Target, bacterial biotin carboxylase (possibly a single domain): MKQVAANMAGTVFKVLVQAGDVVTAGQDLIVLESMKMEIPFAAEGAGKVAEVKVQVGDFVNEGDILVVLEE

Starting nanobody binder, numbered sequentially along its chain: QVQLVETGGGSVQAGDSLTLSCAASERISSNYLVGWYRQVPGKEREPVAALLIRTGETNYADSVEGRFTISRDNAKNTMYLRMSSLKPEDTAVYYCAAINLLISPSSPSYWGQGTQVTVSS

Predicted structure:
């Protein structure tokens, strides 16, 4: 299991995946709203989503876990 | 890894313009948000301007909107902050940054060393 953390603070604007989804490298997973911008955060590599730990409207800080991936 | 070096800071008077440069030691990929932050002693570092490389979208802090412009020259691996109509409140250390948008962080985010901007009334 690999925990994937936010690289900056923001409010969760969109959640683009759910548990059980298979993702590929470069696939957007979460969109944060920060600095009045919608900032997509993408998977670095392929994986299967084990858990999504956030929902639309949540505020997150750098280091907060967003998604858990299986490997 | 990538080094970011700010230049162009200095002392100017209110109403003047100044352009900051941020040279990267190598290409910054489309998986980064690039931007400028500033910090006044005793306060938290705050965002000033950002550019999303993947789309070219830019945005600015309310306090600088209409006065500051972020831009990038891909061929030179250099980002700019053109600051006009400067105010004493703009006095700060300015940092350029590249924030990694891949949420499995094998690649780090990068920060420059900062350059001082001082605006006298």
């Amino acid at each position: 299991m690999k925990q994937v953390a936010a690289n900056m603070a923001g409010t969760v604007f969109k959640v683009l995946v759910q548990a059980g989804d298979v993702v590929t490298a470069g696939q957007d997973l979460i969109v944060l709203e920060s600095m009045k911008m919608e900032i997509p955060f993408a998977a670095e590599g392929a994986g299967k989503v084990a858990e999504v730990k956030v929902q639309v409207g949540d505020f997150v800080n750098e280091g907060d876990i967003l998604v858990v991936l299986e490997e | 890894q990538v080094q970011l070096v700010e230049t162009g800071g200095g002392s100017v008077q209110a109403g003047d313009s100044l352009t900051l440069s941020c040279a990267a030691s190598e290409r910054i990929s489309s998986n980064y948000l690039v931007g400028w932050y500033r910090q006044v002693p005793g306060k938290e570092r705050e965002p000033v301007a950002a550019l999303l490389i993947r789309t070219g979208e830019t945005n600015y802090a309310d306090s600088v909107e209409g006065r500051f412009t972020i831009s990038r020259d891909n061929a030179k691996n250099t980002m700019y902050l053109r600051m006009s109509s400067l105010k004493p409140e703009d006095t700060a250390v300015y940092y350029c940054a590249a924030i990694n948008l891949l949420i499995s962080p094998s690649s780090p985010s990068y920060w420059g060393q900062g350059t001082q901007v001082t605006v006298s009334s």

All structures and binding outcomes here are computed predictions, plausible but not measured.

## Step 1: S104I

Q: Is the nanobody a worse binder after S104I in CDR3 than the starting baseline?

A: Yes, it is predicted to bind worse. Binder S104 rests against target E44 and hydrogen-bonds to it, whereas isoleucine lies against target K2, V4 and L69. The new packing apparently does not repay the lost polar contact, and S104 stays.

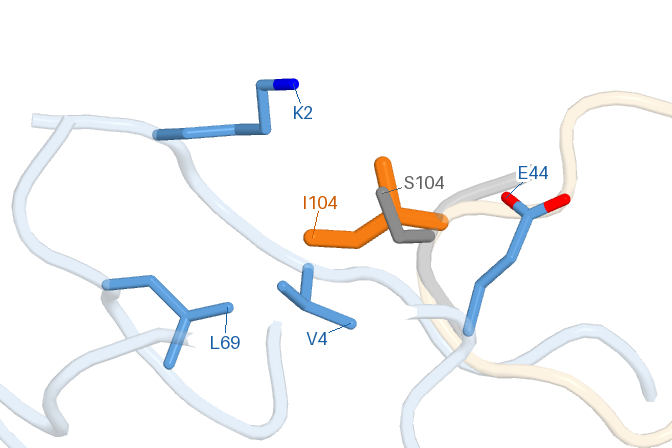
S104I near target K2, V4, E44 and L69, with the old side chain gray, the new one orange and target residues blue. In every panel, a dashed line is a polar contact in that particular model; the text goes by what most predictions agree on, which may be fewer bonds.

## Step 2: I99T

Q: How does I99T in CDR3 change affinity for the target?

A: Predicted affinity falls sharply. Binder I99 packs against target N7 and M8, and with threonine the binder cannot be placed reliably. A smaller, more polar side chain probably covers this patch poorly. The baseline stands.

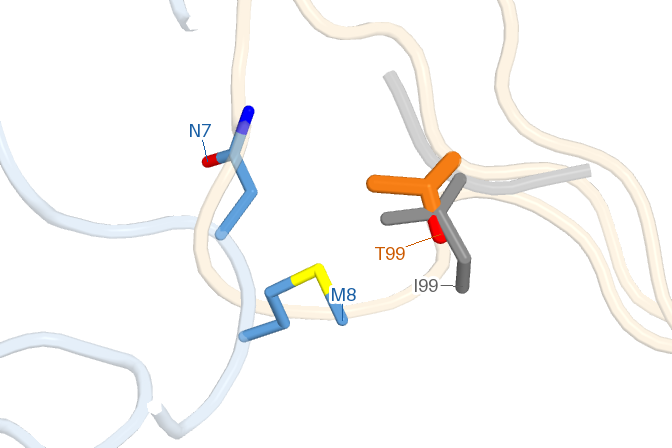
I99T overlaid on the baseline pose, beside target N7 and M8.

## Step 3: N59L

Q: Would N59L in CDR2 strengthen the binder's grip?

A: No, the modelled grip is far weaker. Binder N59 contacts target K36 and M37 and hydrogen-bonds to the K36 backbone. Leucine yields no dependable binding geometry, perhaps because a hydrocarbon side chain is ill suited to sit beside polar backbone atoms. N59 is kept.

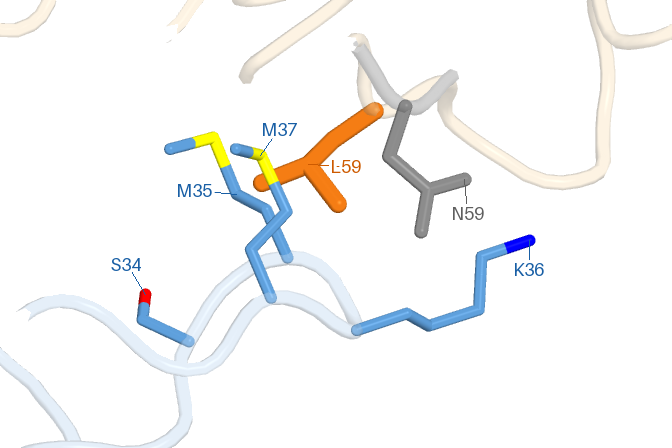
N59L overlaid on the baseline pose, beside target S34, M35, K36 and M37.

## Step 4: I99V

Q: What is the binding consequence of I99V in CDR3?

A: Greatly reduced binding is predicted, so I99 remains. Valine is hydrophobic but one carbon smaller, and the variant's position on the target is uncertain. Together with the threonine result, this suggests that covering target N7 and M8 takes sufficient bulk.

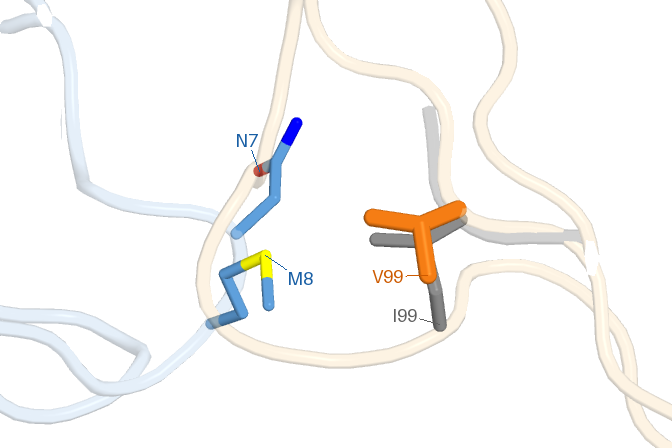
I99V overlaid on the baseline pose, next to target N7 and M8.

## Step 5: T58F

Q: Does T58F in CDR2 weaken the interaction?

A: No, the predicted interaction tightens, and T58F joins the baseline. Both side chains only graze target M37. Nearby, binder N59 leaves target K36 and moves its hydrogen bond to the target M35 backbone, while binder R54 stops packing against target P40. Phenylalanine may act indirectly by adjusting CDR2, since its own contacts do not explain the gain.

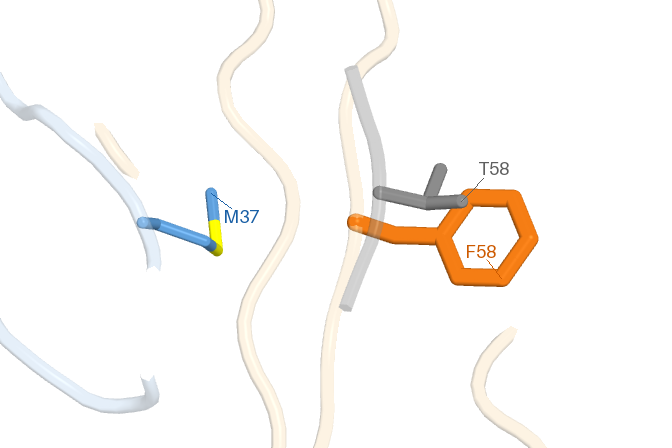
T58F beside target M37.

## Step 6: L52F

Q: Does the nanobody bind worse than the baseline after L52F in CDR2?

A: Yes, it is expected to bind far worse. Binder L52 lightly brushes target M37, E38 and P40, and no trustworthy complex emerges with phenylalanine. The rigid ring may be too large for the space. L52 stays.

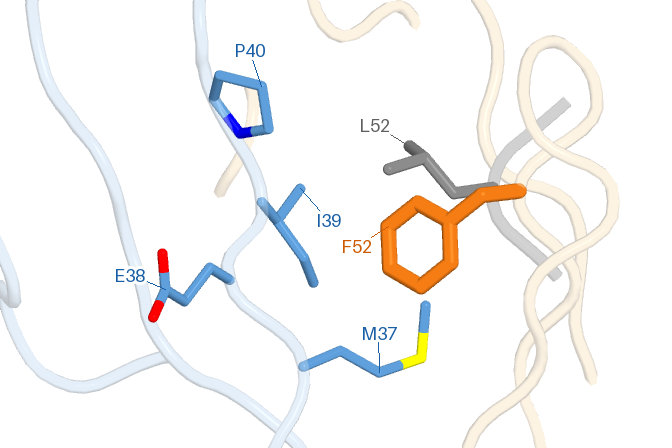
L52F overlaid on the baseline pose, with target M37, E38, I39 and P40.

## Step 7: N59D and I103V

Q: How do N59D in CDR2 and I103V in CDR3 together change affinity?

A: Predicted affinity is about the same, and neither is adopted. Binder D59 still meets target M37 but lacks the hydrogen bond to target M35, which also loses its contact with binder A50. Binder V103 keeps its backbone bond to target A42 and its packing against V4 and F41, but no longer packs against L29 or A42. The pair seems tolerated, though their separate effects are unknown.

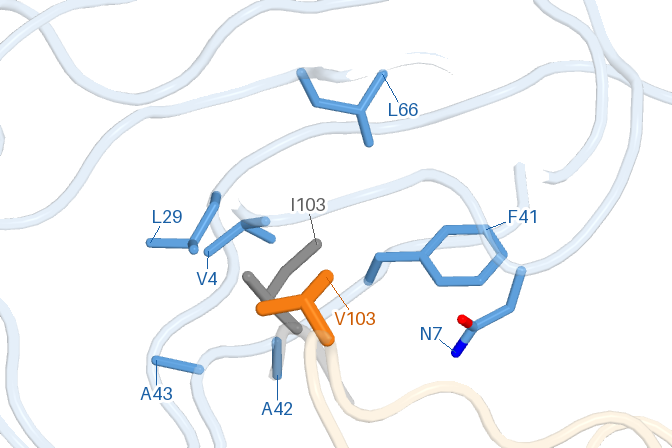
I103V among target residues including V4, L29, F41 and A42.

## Step 8: N100S

Q: Would N100S in CDR3 strengthen the hold on the target?

A: Yes, computed binding strengthens, and the baseline takes on N100S. Either residue hydrogen-bonds to target N7 through its own backbone. Contacts disappear between binder A50 and target M35, binder L101 and target I39, and binder S106 and target E44. These losses do not account for the gain, though a smaller side chain may fit the loop more easily.

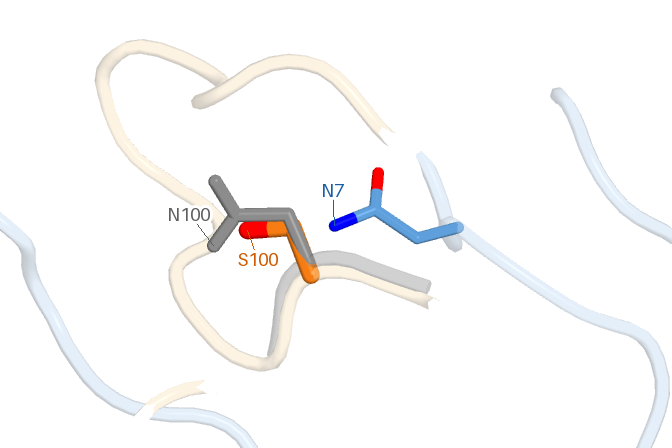
N100S beside target N7.

## Step 9: S107N

Q: What does S107N in CDR3 mean for binding?

A: Binding is essentially unaltered in the prediction. Both residues only skim target E44. Binder E65 gains a salt bridge to target K36, binder L102 loses its backbone bond to target N7, and binder I103 trades target L29 for A5. These shifts may offset one another, and the baseline keeps S107.

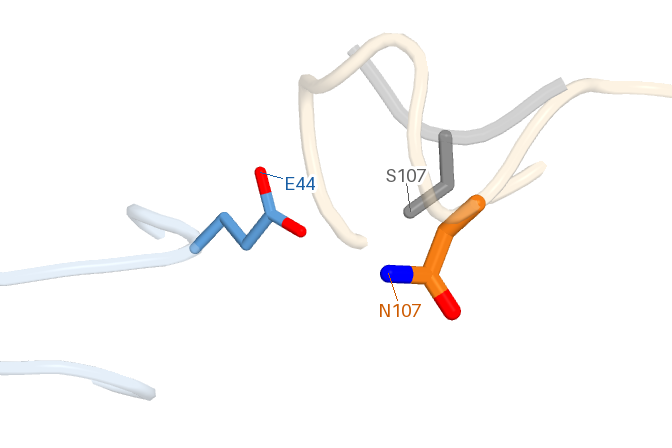
S107N beside target E44.

## Step 10: L102I

Q: Does L102I in CDR3 weaken the interaction with the target?

A: No, the modelled interaction tightens, and L102I is carried forward. Binder L102 touches target A42 and E44 and bonds through its backbone to target N7; isoleucine retains only the E44 contact. Binder I103 again shifts from target L29 to A5. The contacts give no clear reason, but a β-branched residue may favor the extended shape in which its neighbors pair with the target backbone.

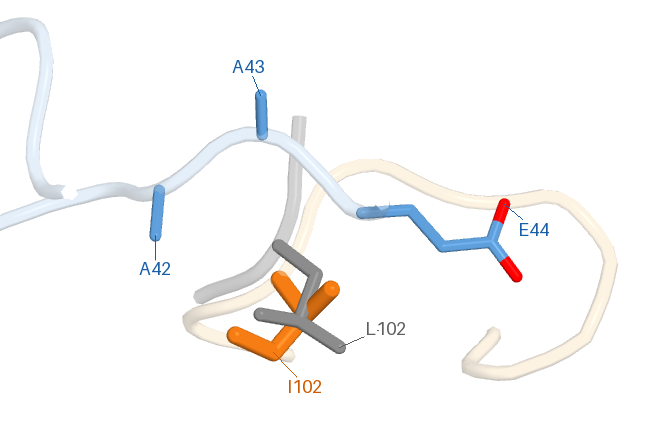
L102I alongside target A42, A43 and E44.

## Step 11: S100Y

Q: Is the binder worse than the baseline after S100Y in CDR3?

A: Yes, predicted binding is worse, so S100 remains. The backbone bond to target N7 survives, but binder S106 loses a hydrogen bond to target E44. Tyrosine's bulk may disturb the loop, which would fit serine also outperforming asparagine here.

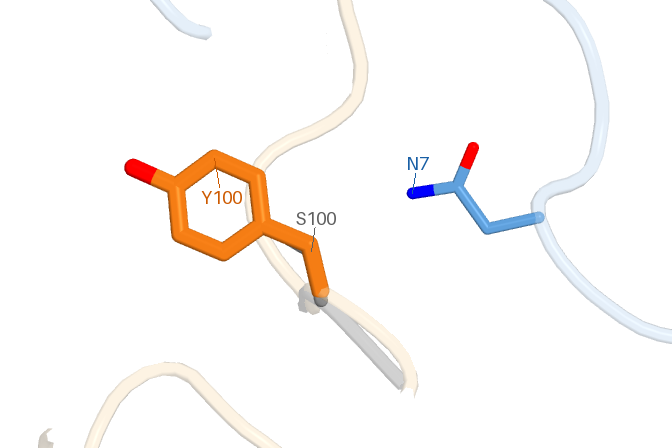
S100Y next to target N7.

## Step 12: E57D

Q: How does E57D in CDR2 affect affinity?

A: It is expected to leave affinity roughly unchanged. Binder E57 lies against target M37, while the shorter aspartate keeps the charge but hardly reaches that residue. This packing seems to contribute little. The baseline retains E57.

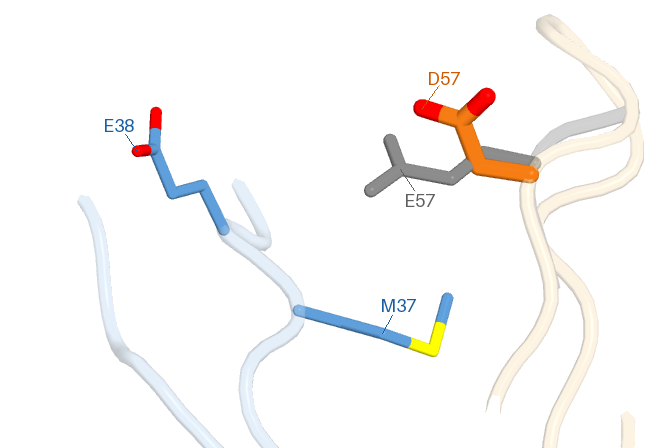
E57D near target M37 and E38.

## Step 13: N59I

Q: Would N59I in CDR2 give the binder a firmer grip?

A: No, the predicted grip weakens greatly, and N59 stays. Isoleucine keeps the contact with target M37 but replaces the hydrogen bond to the target M35 backbone with packing, and binder A61 also meets M35. Since leucine fares badly too, while aspartate is tolerated alongside I103V, polarity here probably matters more than extra packing or any single hydrogen bond.

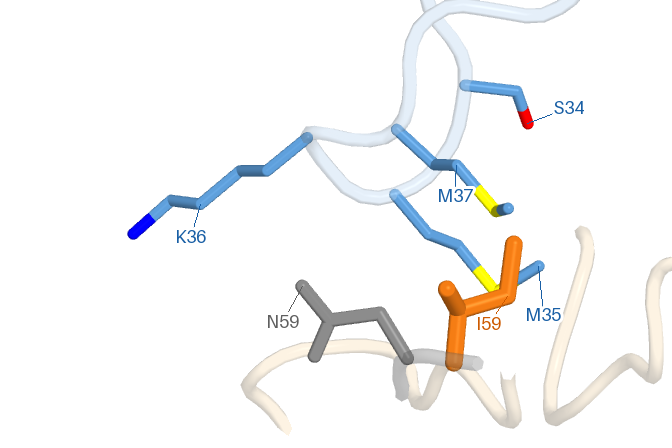
N59I with target S34, M35, K36 and M37.

## Step 14: S109A

Q: What is the consequence of S109A in CDR3 for binding?

A: Computed binding stays about level, and the substitution is set aside. Serine has only a glancing contact with target N7, and alanine with target N7 and E62. Binder L52 gains packing against target M37 and binder W111 a hydrogen bond to target E62, while binder I103 loses target A5. Position 109 appears peripheral in this baseline.

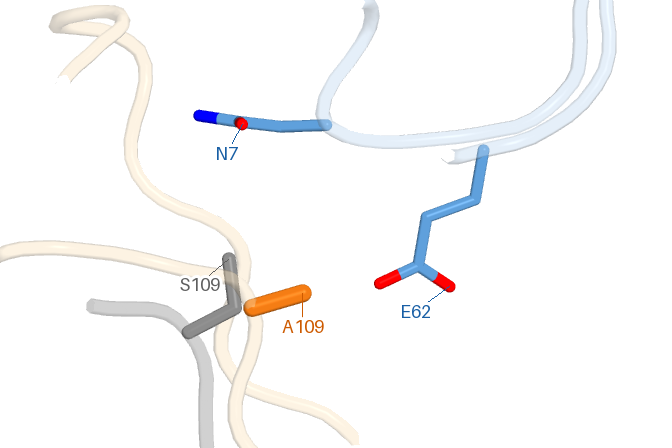
S109A near target N7 and E62.

## Step 15: F58T

Q: Does F58T, restoring the original CDR2 residue, weaken the interaction?

A: Yes, the predicted interaction is much weaker, so F58 is retained. Either side chain scarcely reaches target M37, and no other contact changes to explain the drop. As in step 5, the ring may be supporting the binder's own conformation.

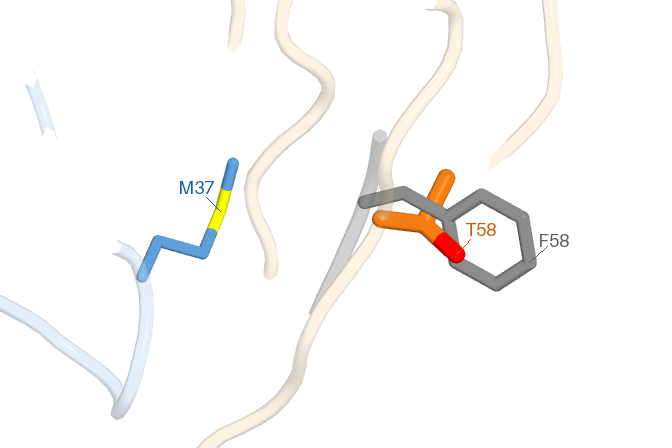
F58T next to target M37.

## Step 16: I99F and P105E

Q: Is the nanobody a worse binder than the baseline with I99F and P105E, both in CDR3?

A: No, it is predicted to bind better, and both enter the baseline. Binder F99 covers target N7 and M8, as isoleucine does. Binder P105 only brushes target E44, whereas E105 rests against target K2 and Q3.

New backbone pairings join binder I103 to target E44 and binder S104 to target A5, and binder S107 hydrogen-bonds to the A5 backbone. Binder I103 gives up its packing against target A5, and binder S106 its bond to target E44. Removing proline may free the loop to pair with the target, and the ring may cover its patch more fully, but neither substitution can be credited alone.

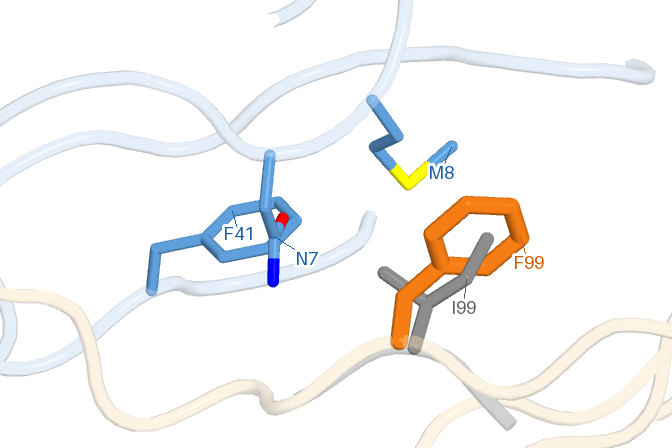
I99F beside target N7, M8 and F41.

## Step 17: F58T and S107N

Q: How do F58T in CDR2 and S107N in CDR3 together change affinity?

A: They lower predicted affinity steeply, and both are discarded. Binder T58 loses even the faint touch on target M37, while binder N107 preserves serine's bond to the target A5 backbone and its contact with target N7. Hydrogen bonds are lost from binder N59 to target M35 and from binder S104 to target A5 and E44. Binder N59 and Y60 pick up target K36, and binder L33 meets target M37. Steps 9 and 15 point to F58T as the likelier cause, although position 107 now has different contacts.

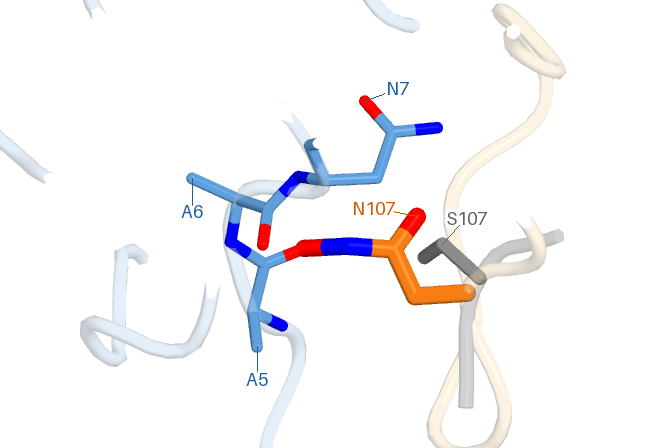
S107N alongside target A5, A6 and N7.

## What the predictions favor

The best design carries T58F, I99F, N100S, L102I and P105E, and is predicted to bind far better than the start: QVQLVETGGGSVQAGDSLTLSCAASERISSNYLVGWYRQVPGKEREPVAALLIRTGEFNYADSVEGRFTISRDNAKNTMYLRMSSLKPEDTAVYYCAAFSLIISESSPSYWGQGTQVTVSS

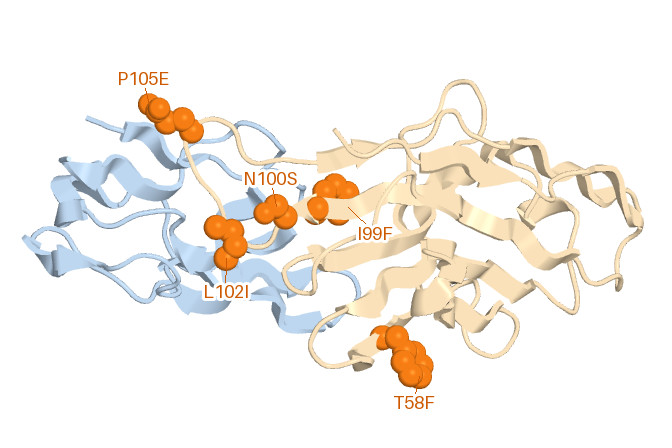
The whole complex, with the target pale blue, the binder pale orange and side chains that differ from the start as orange spheres.

The predictions favor a CDR3 that pairs with the target backbone: binder L101 and I103 with target A42, binder I103 also with target E44, and binder S104 with target A5. Hydrophobic side chains at binder 101 and 103 cover target F41 and V4 between them. Around these, the preferred binder has a large hydrophobic residue at 99 over target N7 and M8, a small one at 100, isoleucine at 102, and serine at 104 to bond with target E44. Glutamate at 105 is supported only in combination with F99.

In CDR2, the predictions favor a polar residue at 59 beside target M35 and M37, leucine over phenylalanine at 52, and phenylalanine at 58 despite its minimal target contact. Binder framework residues D62 and E65 add salt bridges to target K36, though neither is tested by substitution.

The binder changes to avoid, on these predictions, are shrinking 99, placing a branched hydrophobic residue at 59 or 104, adding an aromatic ring at 52 or 100, and returning 58 to threonine.